# Shaping a minibinder against a group II intron maturase

An aromatic surface bordered by positive charge poses a double problem. A binder must fit against broad, rigid rings while also providing for their polar atoms and for the charged groups nearby. The site studied here, on a bacterial group II intron maturase, was of this kind: largely helical and rich in tryptophan, tyrosine, lysine and arginine.

Target sequence, possibly a single domain of the protein: MRSWWKTSRTDKSIKELAHWYNPIIQGWISYYGKFYKTGIYGLLERFNMRLVLWVTKKYKGFRGRKARARQWLGRFAKANPNLFAHWRFGIRPLKTI

Starting binder, 77 residues: SLAAFIAAIAKLASKLSPKTQRRVLKKNQRKLRRIARLARKFAKDDDEKIEKEIIPLLLEVSYDVMEAAIDEDANND

The two are predicted to dock like this:
């Protein structure tokens, strides 16, 4: 039933991105509480937007469908809350508050 | 640490194509020169004020490097 509409995209590519970028994201987070002048939340939100754009280019079904890619990535982040360092911090693609 | 953060930025930048590296470096030339000068001062005088000046510049440079890297990865394999 659930597998009928459930599509397992190639999440290995996203996991590889997280592995590569987490050291930089962690550096951003580590300096947040010490030097809170940079608007670190805005920086991390812009990163999430870049990740959405990456999805629209890497996954054929999302080409030209930025809003759908954002929704999918938000669900993916909810299912994988520890993948990117800042997702554990509560900053995820569909977080609006 | 500050040194570890700088190293991570440099490692990511090294993955960029030569053309993209030149573009990112040119865009951030003034910031990188200022970071280098401040870093030399910080190495001699472990002054928190000097570190507070370096961090915002590093965050801006690191964002440009990240943006270029993720865009290249999205467009190429």
């Amino acid at each position: 039933m659930r597998s009928w509409w459930k599509t397992s995209r190639t999440d290995k590519s996203i996991k590889e991105l997280a592995h590569w970028y987490n050291p930089i994201i962690q550096g951003w987070i580590s300096y947040y509480g010490k030097f809170y002048k940079t608007g670190i939340y805005g920086l991390l939100e812009r990163f999430n937007m870049r990740l959405v754009l990456w999805v629209t280019k890497k996954y054929k079904g999302f080409r030209g469908r930025k809003a759908r890619a954002r929704q999918w990535l938000g669900r993916f982040a909810k299912a994988n809350p520890n993948l990117f360092a800042h997702w554990r911090f509560g900053i995820r693609p569909l977080k609006t508050i | 640490s500050l040194a570890a953060f700088i190293a991570a930025i440099a490692k990511l930048a090294s993955k960029l194509s030569p053309k993209t590296q030149r573009r990112v470096l040119k865009k951030n030339q003034r910031k990188l020169r200022r970071i280098a000068r401040l870093a030399r001062k910080f190495a001699k005088d472990d002054d928190e004020k000097i570190e507070k000046e370096i961090i915002p510049l590093l965050l801006e440079v690191s964002y440009d490097v990240m943006e270029a890297a993720i865009d290249e990865d999205a467009n190429n394999d």

The binder met the target mainly through its first and third helices. Each trial made one change to the baseline, the best design up to that point. All structures and effects on binding were computed, not measured in an experiment.

## Trial 1: Lys15 to Tyr

Once Lys15 was changed to Tyr, the binder was predicted to grip the target more loosely than the baseline did. Both side chains lay against target Trp20 from the first helix, so the contacts did not explain the loss. Pairing one ring with another brought no advantage, and lysine stayed.

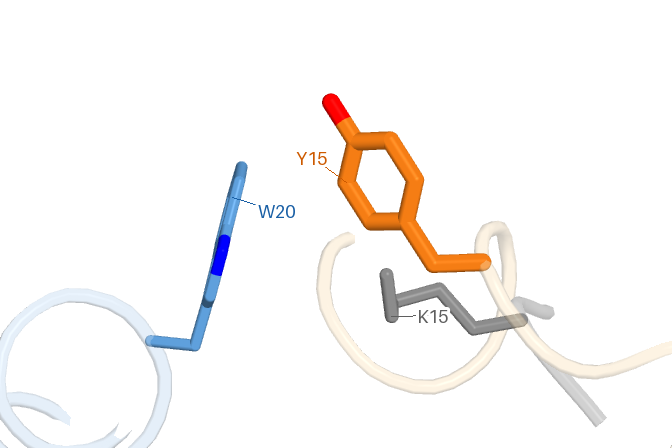
Lys15 to Tyr beside target Trp20, with the old side chain gray, the new one orange and target residues blue. The close-ups each come from a single predicted structure, whose polar contacts are dashed; the text counts only contacts that most of the models share.

## Trial 2: Asp73 to Gly

Following the change of Asp73 to Gly, the modelled complex showed severely impaired binding. Near the end of the third helix, aspartate had hydrogen-bonded to target Trp54 and made a backbone hydrogen bond with Lys58. The glycine variant could not be placed reliably, leaving its contacts unknown. Removing a polar side chain and loosening the helix may both have contributed. Aspartate was retained.

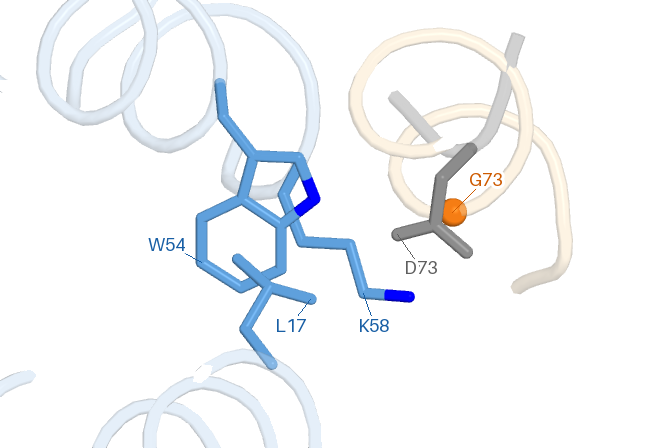
Asp73 to Gly, with target Leu17, Trp54 and Lys58.

## Trial 3: Ala69 to Ile

Changing Ala69 to Ile was expected to weaken binding, and it was not adopted. Both residues touched target Tyr21 from the third helix. Other contacts shifted, with binder Asn76 losing its backbone hydrogen bond to target Lys58 and binder Asp73 gaining a salt bridge there. The branched side chain may have crowded a space that suited a methyl group.

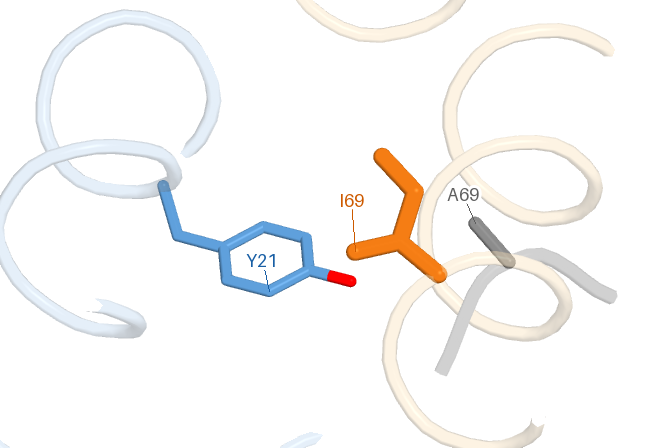
Ala69 to Ile, next to target Tyr21.

## Trial 4: Leu59 to Phe

With Leu59 changed to Phe, the predicted grip was about as tight as the baseline's. Leucine, midway along the third helix, had rested on target Trp28, while phenylalanine also reached Tyr32 and Leu43. The wider contact brought no clear benefit, so leucine remained.

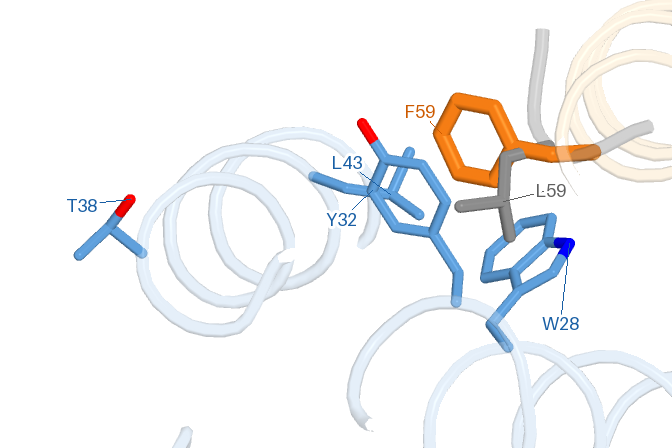
Leu59 to Phe among target Trp28, Tyr32, Thr38 and Leu43.

## Trial 5: Leu59 to Val

After Leu59 became Val, the complex showed improved binding in the model. Valine traded target Trp28 for Tyr32 and Leu43. Binder Ile9, Glu48 and Pro56 gained contacts with target Ile24, Phe35 and Tyr36, respectively, although binder Ile70 left target Arg50.

Phenylalanine had also reached Tyr32 and Leu43, so those contacts alone were an unlikely explanation. More plausibly, the compact valine let the surrounding binder settle closer. This design became the baseline.

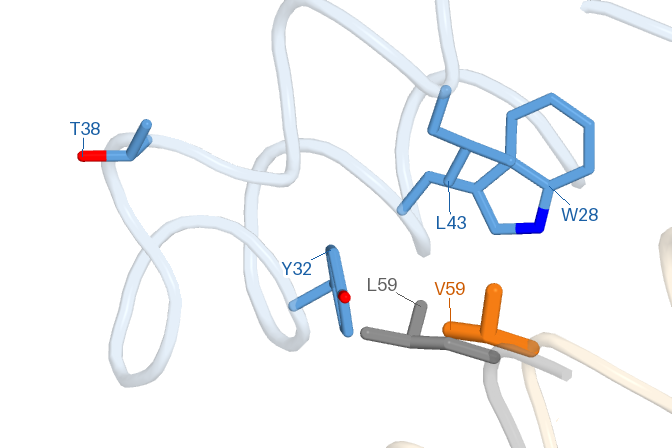
Leu59 to Val among target Trp28, Tyr32, Thr38 and Leu43.

## Trial 6: Pro56 to Phe

Changing Pro56 to Phe was expected to leave binding essentially as it was. Either residue sat against Tyr36 in a target loop. Nearby, binder Lys52 lost its backbone hydrogen bond to that tyrosine and binder Ile55 moved off target Phe35, perhaps offsetting any benefit of the larger ring. Proline stayed.

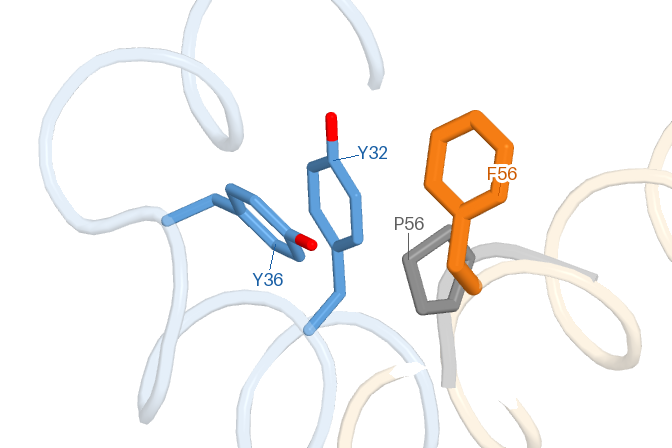
Pro56 to Phe, with target Tyr32 and Tyr36.

## Trial 7: Glu67 to Arg

Once Glu67 was changed to Arg, the binder was predicted to hold the target about as tightly as before. Both residues lay along target Arg50, but a salt bridge gave way to neighbouring positive charges. The tolerance suggested that this bridge contributed little, as is common where water screens charges. Glutamate was kept.

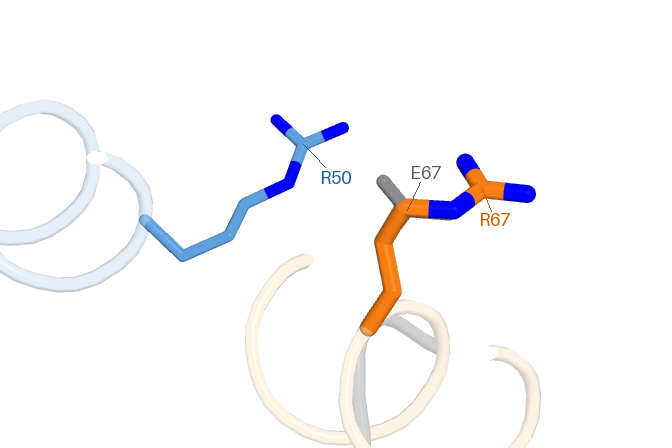
Glu67 to Arg, beside target Arg50.

## Trial 8: Asp77 to Ser

Following the change of Asp77 to Ser, computed binding was essentially unchanged. In the binder's terminal loop, aspartate had made no consistent contact, and serine only grazed target Lys58. This tail was probably too loosely engaged to matter much, and the baseline stood.

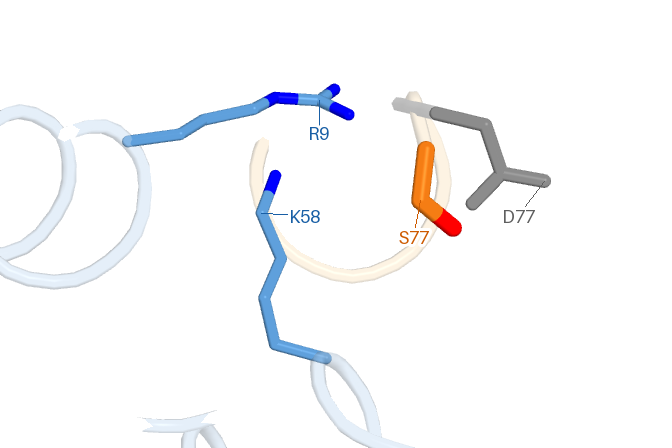
Asp77 to Ser, with target Arg9 and Lys58.

## Trial 9: Ile70 to Leu

Changing Ile70 to Leu was expected to improve binding. Isoleucine, late in the third helix, had nestled against target Tyr21, Phe47 and Trp54. Leucine kept Tyr21 and Trp54, including a backbone hydrogen bond with the tyrosine, and exchanged Phe47 for Leu17 and Arg50. Farther away, binder Glu48 gained a salt bridge to target Lys34, and binder Tyr63 a hydrogen bond to the backbone of target Arg46.

These residues are isomers, so shape was the likely cause: leucine branches farther from the backbone and also suits helices better. The new baseline carried Val59 and Leu70.

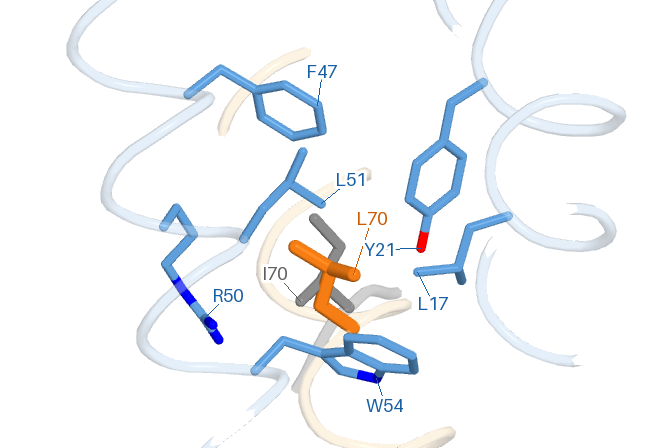
Ile70 to Leu among target Leu17, Tyr21, Phe47, Arg50, Leu51 and Trp54.

## Trial 10: Lys52 to Met

With Lys52 changed to Met, the predicted grip was looser than the baseline's. Early in the third helix, lysine had lain across target Phe35 and Tyr36. Methionine kept Phe35 and the backbone hydrogen bond with Tyr36, but no longer packed against the tyrosine. The salt bridge from binder Glu48 to target Lys34 also disappeared. Lysine, which may have helped seat this end of the helix, was retained.

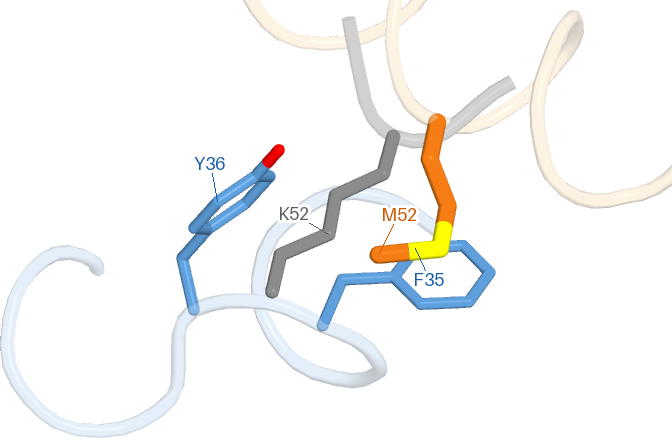
Lys52 to Met, with target Phe35 and Tyr36.

## Trial 11: Ser62 to Ala

After Ser62 became Ala, the modelled complex showed greatly impaired binding. Serine had hydrogen-bonded to target Trp28 from the middle of the third helix, whereas alanine merely touched it. Binder Ser1 and Leu2 also lost their backbone hydrogen bonds to target Tyr31. Since the change removed only a hydroxyl, that group probably helped position the binder by pairing with the tryptophan's ring NH. Serine stayed.

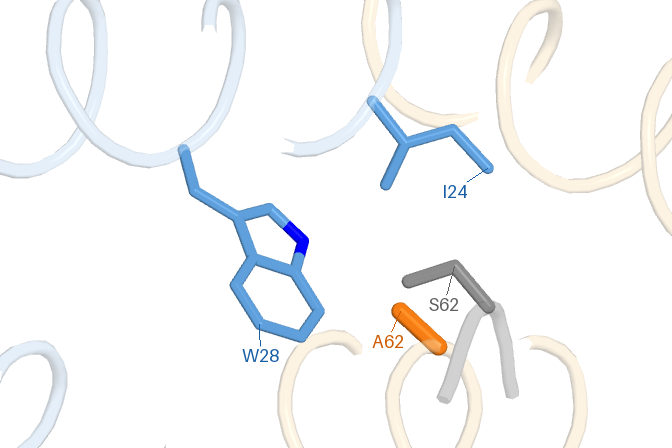
Ser62 to Ala, with target Ile24 and Trp28.

## Trial 12: Ser62 to Leu

Changing Ser62 to Leu was expected to weaken binding greatly, and it was set aside. Leucine pressed against target Trp28 and Leu43 but could not supply the hydrogen bond, and the binder's first residues again lost contacts with target Tyr31. Together with the alanine result, this suggested that nonpolar contact, small or large, could not replace the hydroxyl.

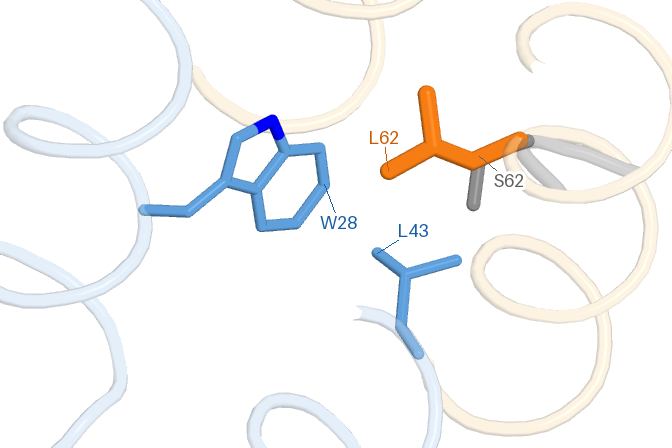
Ser62 to Leu, with target Trp28 and Leu43 and the old binder superimposed on the new pose.

## Trial 13: Ile55 to Val

Once Ile55 was changed to Val, the binder was predicted to grip about as tightly as the baseline did. Both third-helix residues met target Tyr31, Tyr32 and Phe35, so the extra carbon appeared dispensable. With no clear gain, isoleucine remained.

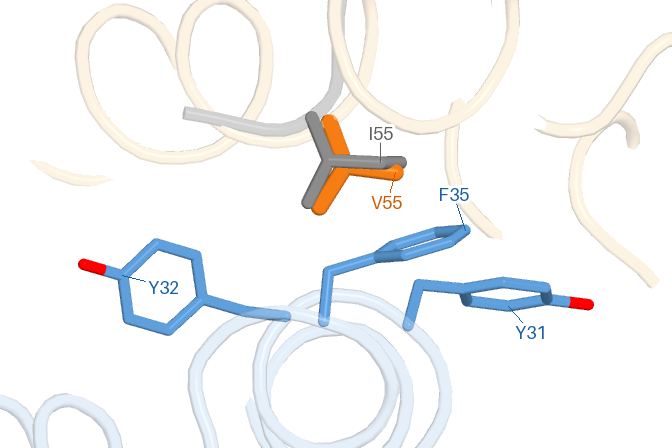
Ile55 to Val, against target Tyr31, Tyr32 and Phe35.

## Trial 14: Lys52 to Pro

Following the change of Lys52 to Pro, computed binding was impaired. Proline still touched target Phe35 but lost both the packing and the backbone hydrogen bond with Tyr36. As with methionine, binder Glu48 lost its salt bridge to target Lys34. Both results suggested that lysine organized the contacts around it, and proline may also have distorted the helix. The baseline was unchanged.

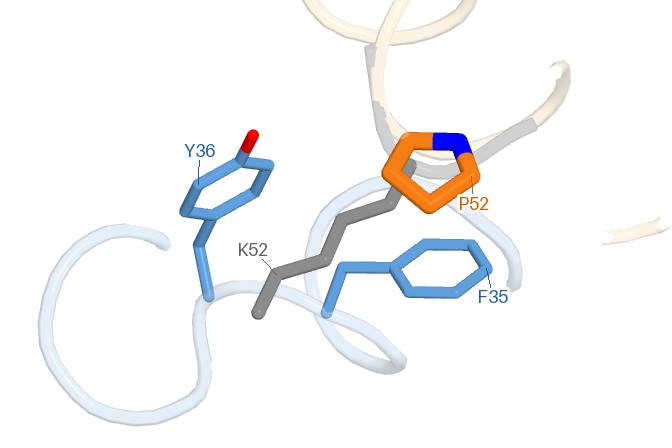
Lys52 to Pro, with target Phe35 and Tyr36.

## Trial 15: Tyr63 to Phe

Changing Tyr63 to Phe was expected to leave binding much as it was. The third-helix ring kept target Trp28, Leu43, Arg46 and Phe47 and added Arg50, while the hydrogen bond to the Arg46 backbone disappeared. Unlike the hydroxyl of binder Ser62, this one seemed optional. Tyrosine stayed.

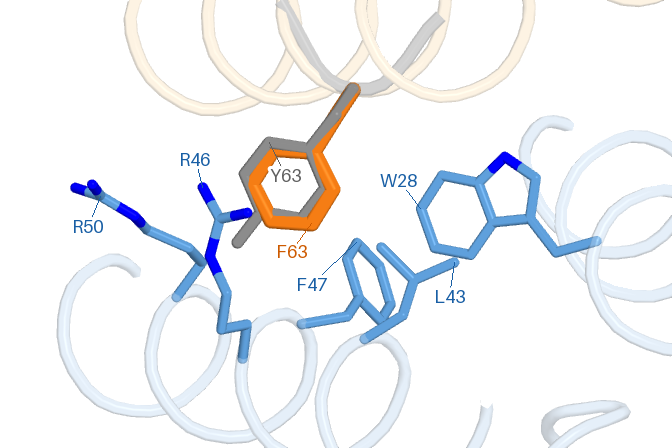
Tyr63 to Phe among target Trp28, Leu43, Arg46, Phe47 and Arg50.

## Trial 16: Lys15 to Gln

With Lys15 changed to Gln, the predicted grip roughly matched the baseline's. Glutamine rested on target Trp20 as lysine had. Given the tyrosine result on an earlier baseline, flexibility may have mattered more here than charge. Lysine was kept.

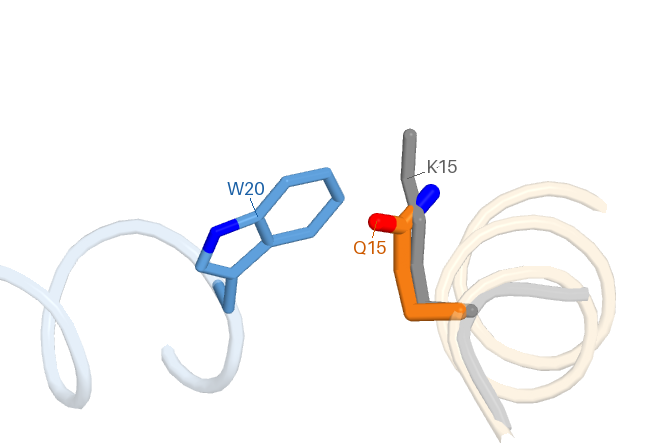
Lys15 to Gln, beside target Trp20.

## Trial 17: Phe5 to Leu

After Phe5 became Leu, the modelled complex showed little change in binding. Leucine, in the first helix, kept target Ile24 and Gly27 but no longer reached Trp28 or Tyr31. Those aromatic contacts apparently added little, or were offset by a new backbone hydrogen bond between binder Met66 and target Tyr21. Phenylalanine remained.

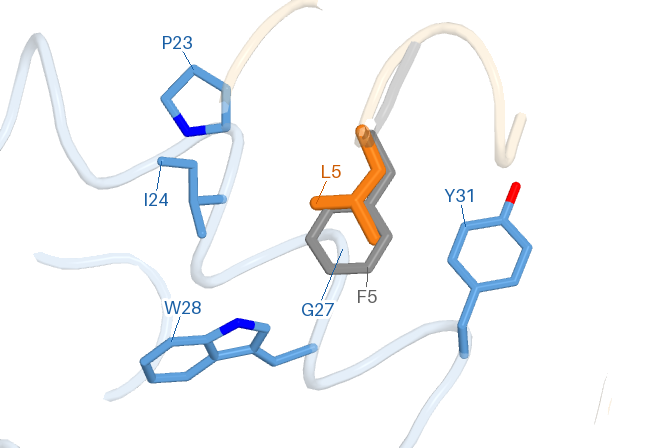
Phe5 to Leu, with target Pro23, Ile24, Gly27, Trp28 and Tyr31.

## The final design

The best design came from trial 9 and combined Leu59 to Val with Ile70 to Leu. It was predicted to bind far better than the starting binder, with a confidently modelled interface.

Final sequence: SLAAFIAAIAKLASKLSPKTQRRVLKKNQRKLRRIARLARKFAKDDDEKIEKEIIPLLVEVSYDVMEAALDEDANND

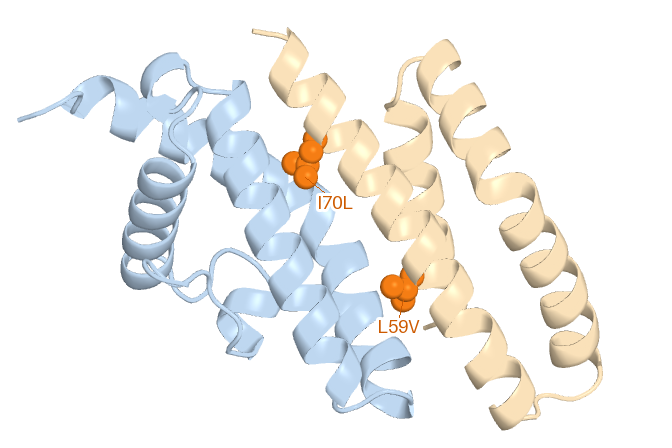
The final complex, with the target pale blue, the binder pale orange and the changed side chains as orange spheres.

## What this target wants from a binder

The predictions favored a third helix with well-fitted nonpolar side chains: compact valine at binder position 59 against target Trp28, Tyr32 and Leu43, small alanine at 69 against Tyr21, and leucine at 70 among Leu17, Tyr21, Arg50 and Trp54. Binder Met66 also lay in this core, though it was never varied. Position 55 accepted isoleucine or valine, 63 either tyrosine or phenylalanine, and 5, on the first helix, phenylalanine or leucine.

Among polar residues, the predictions most strongly favored binder Ser62 facing target Trp28 and binder Asp73 facing target Trp54 and Lys58. They also preferred lysine at 52, beside target Phe35 and Tyr36, and a flexible polar side chain at 15. Binder positions 56, 67 and 77 tolerated the replacements tried.

The changes to avoid, by these predictions, were nonpolar residues at 62, glycine at 73, methionine or proline at 52, isoleucine at 69 and tyrosine at 15. Added bulk never improved predicted binding, and the gains came from reshaping aliphatic side chains while keeping the key hydrogen bonds.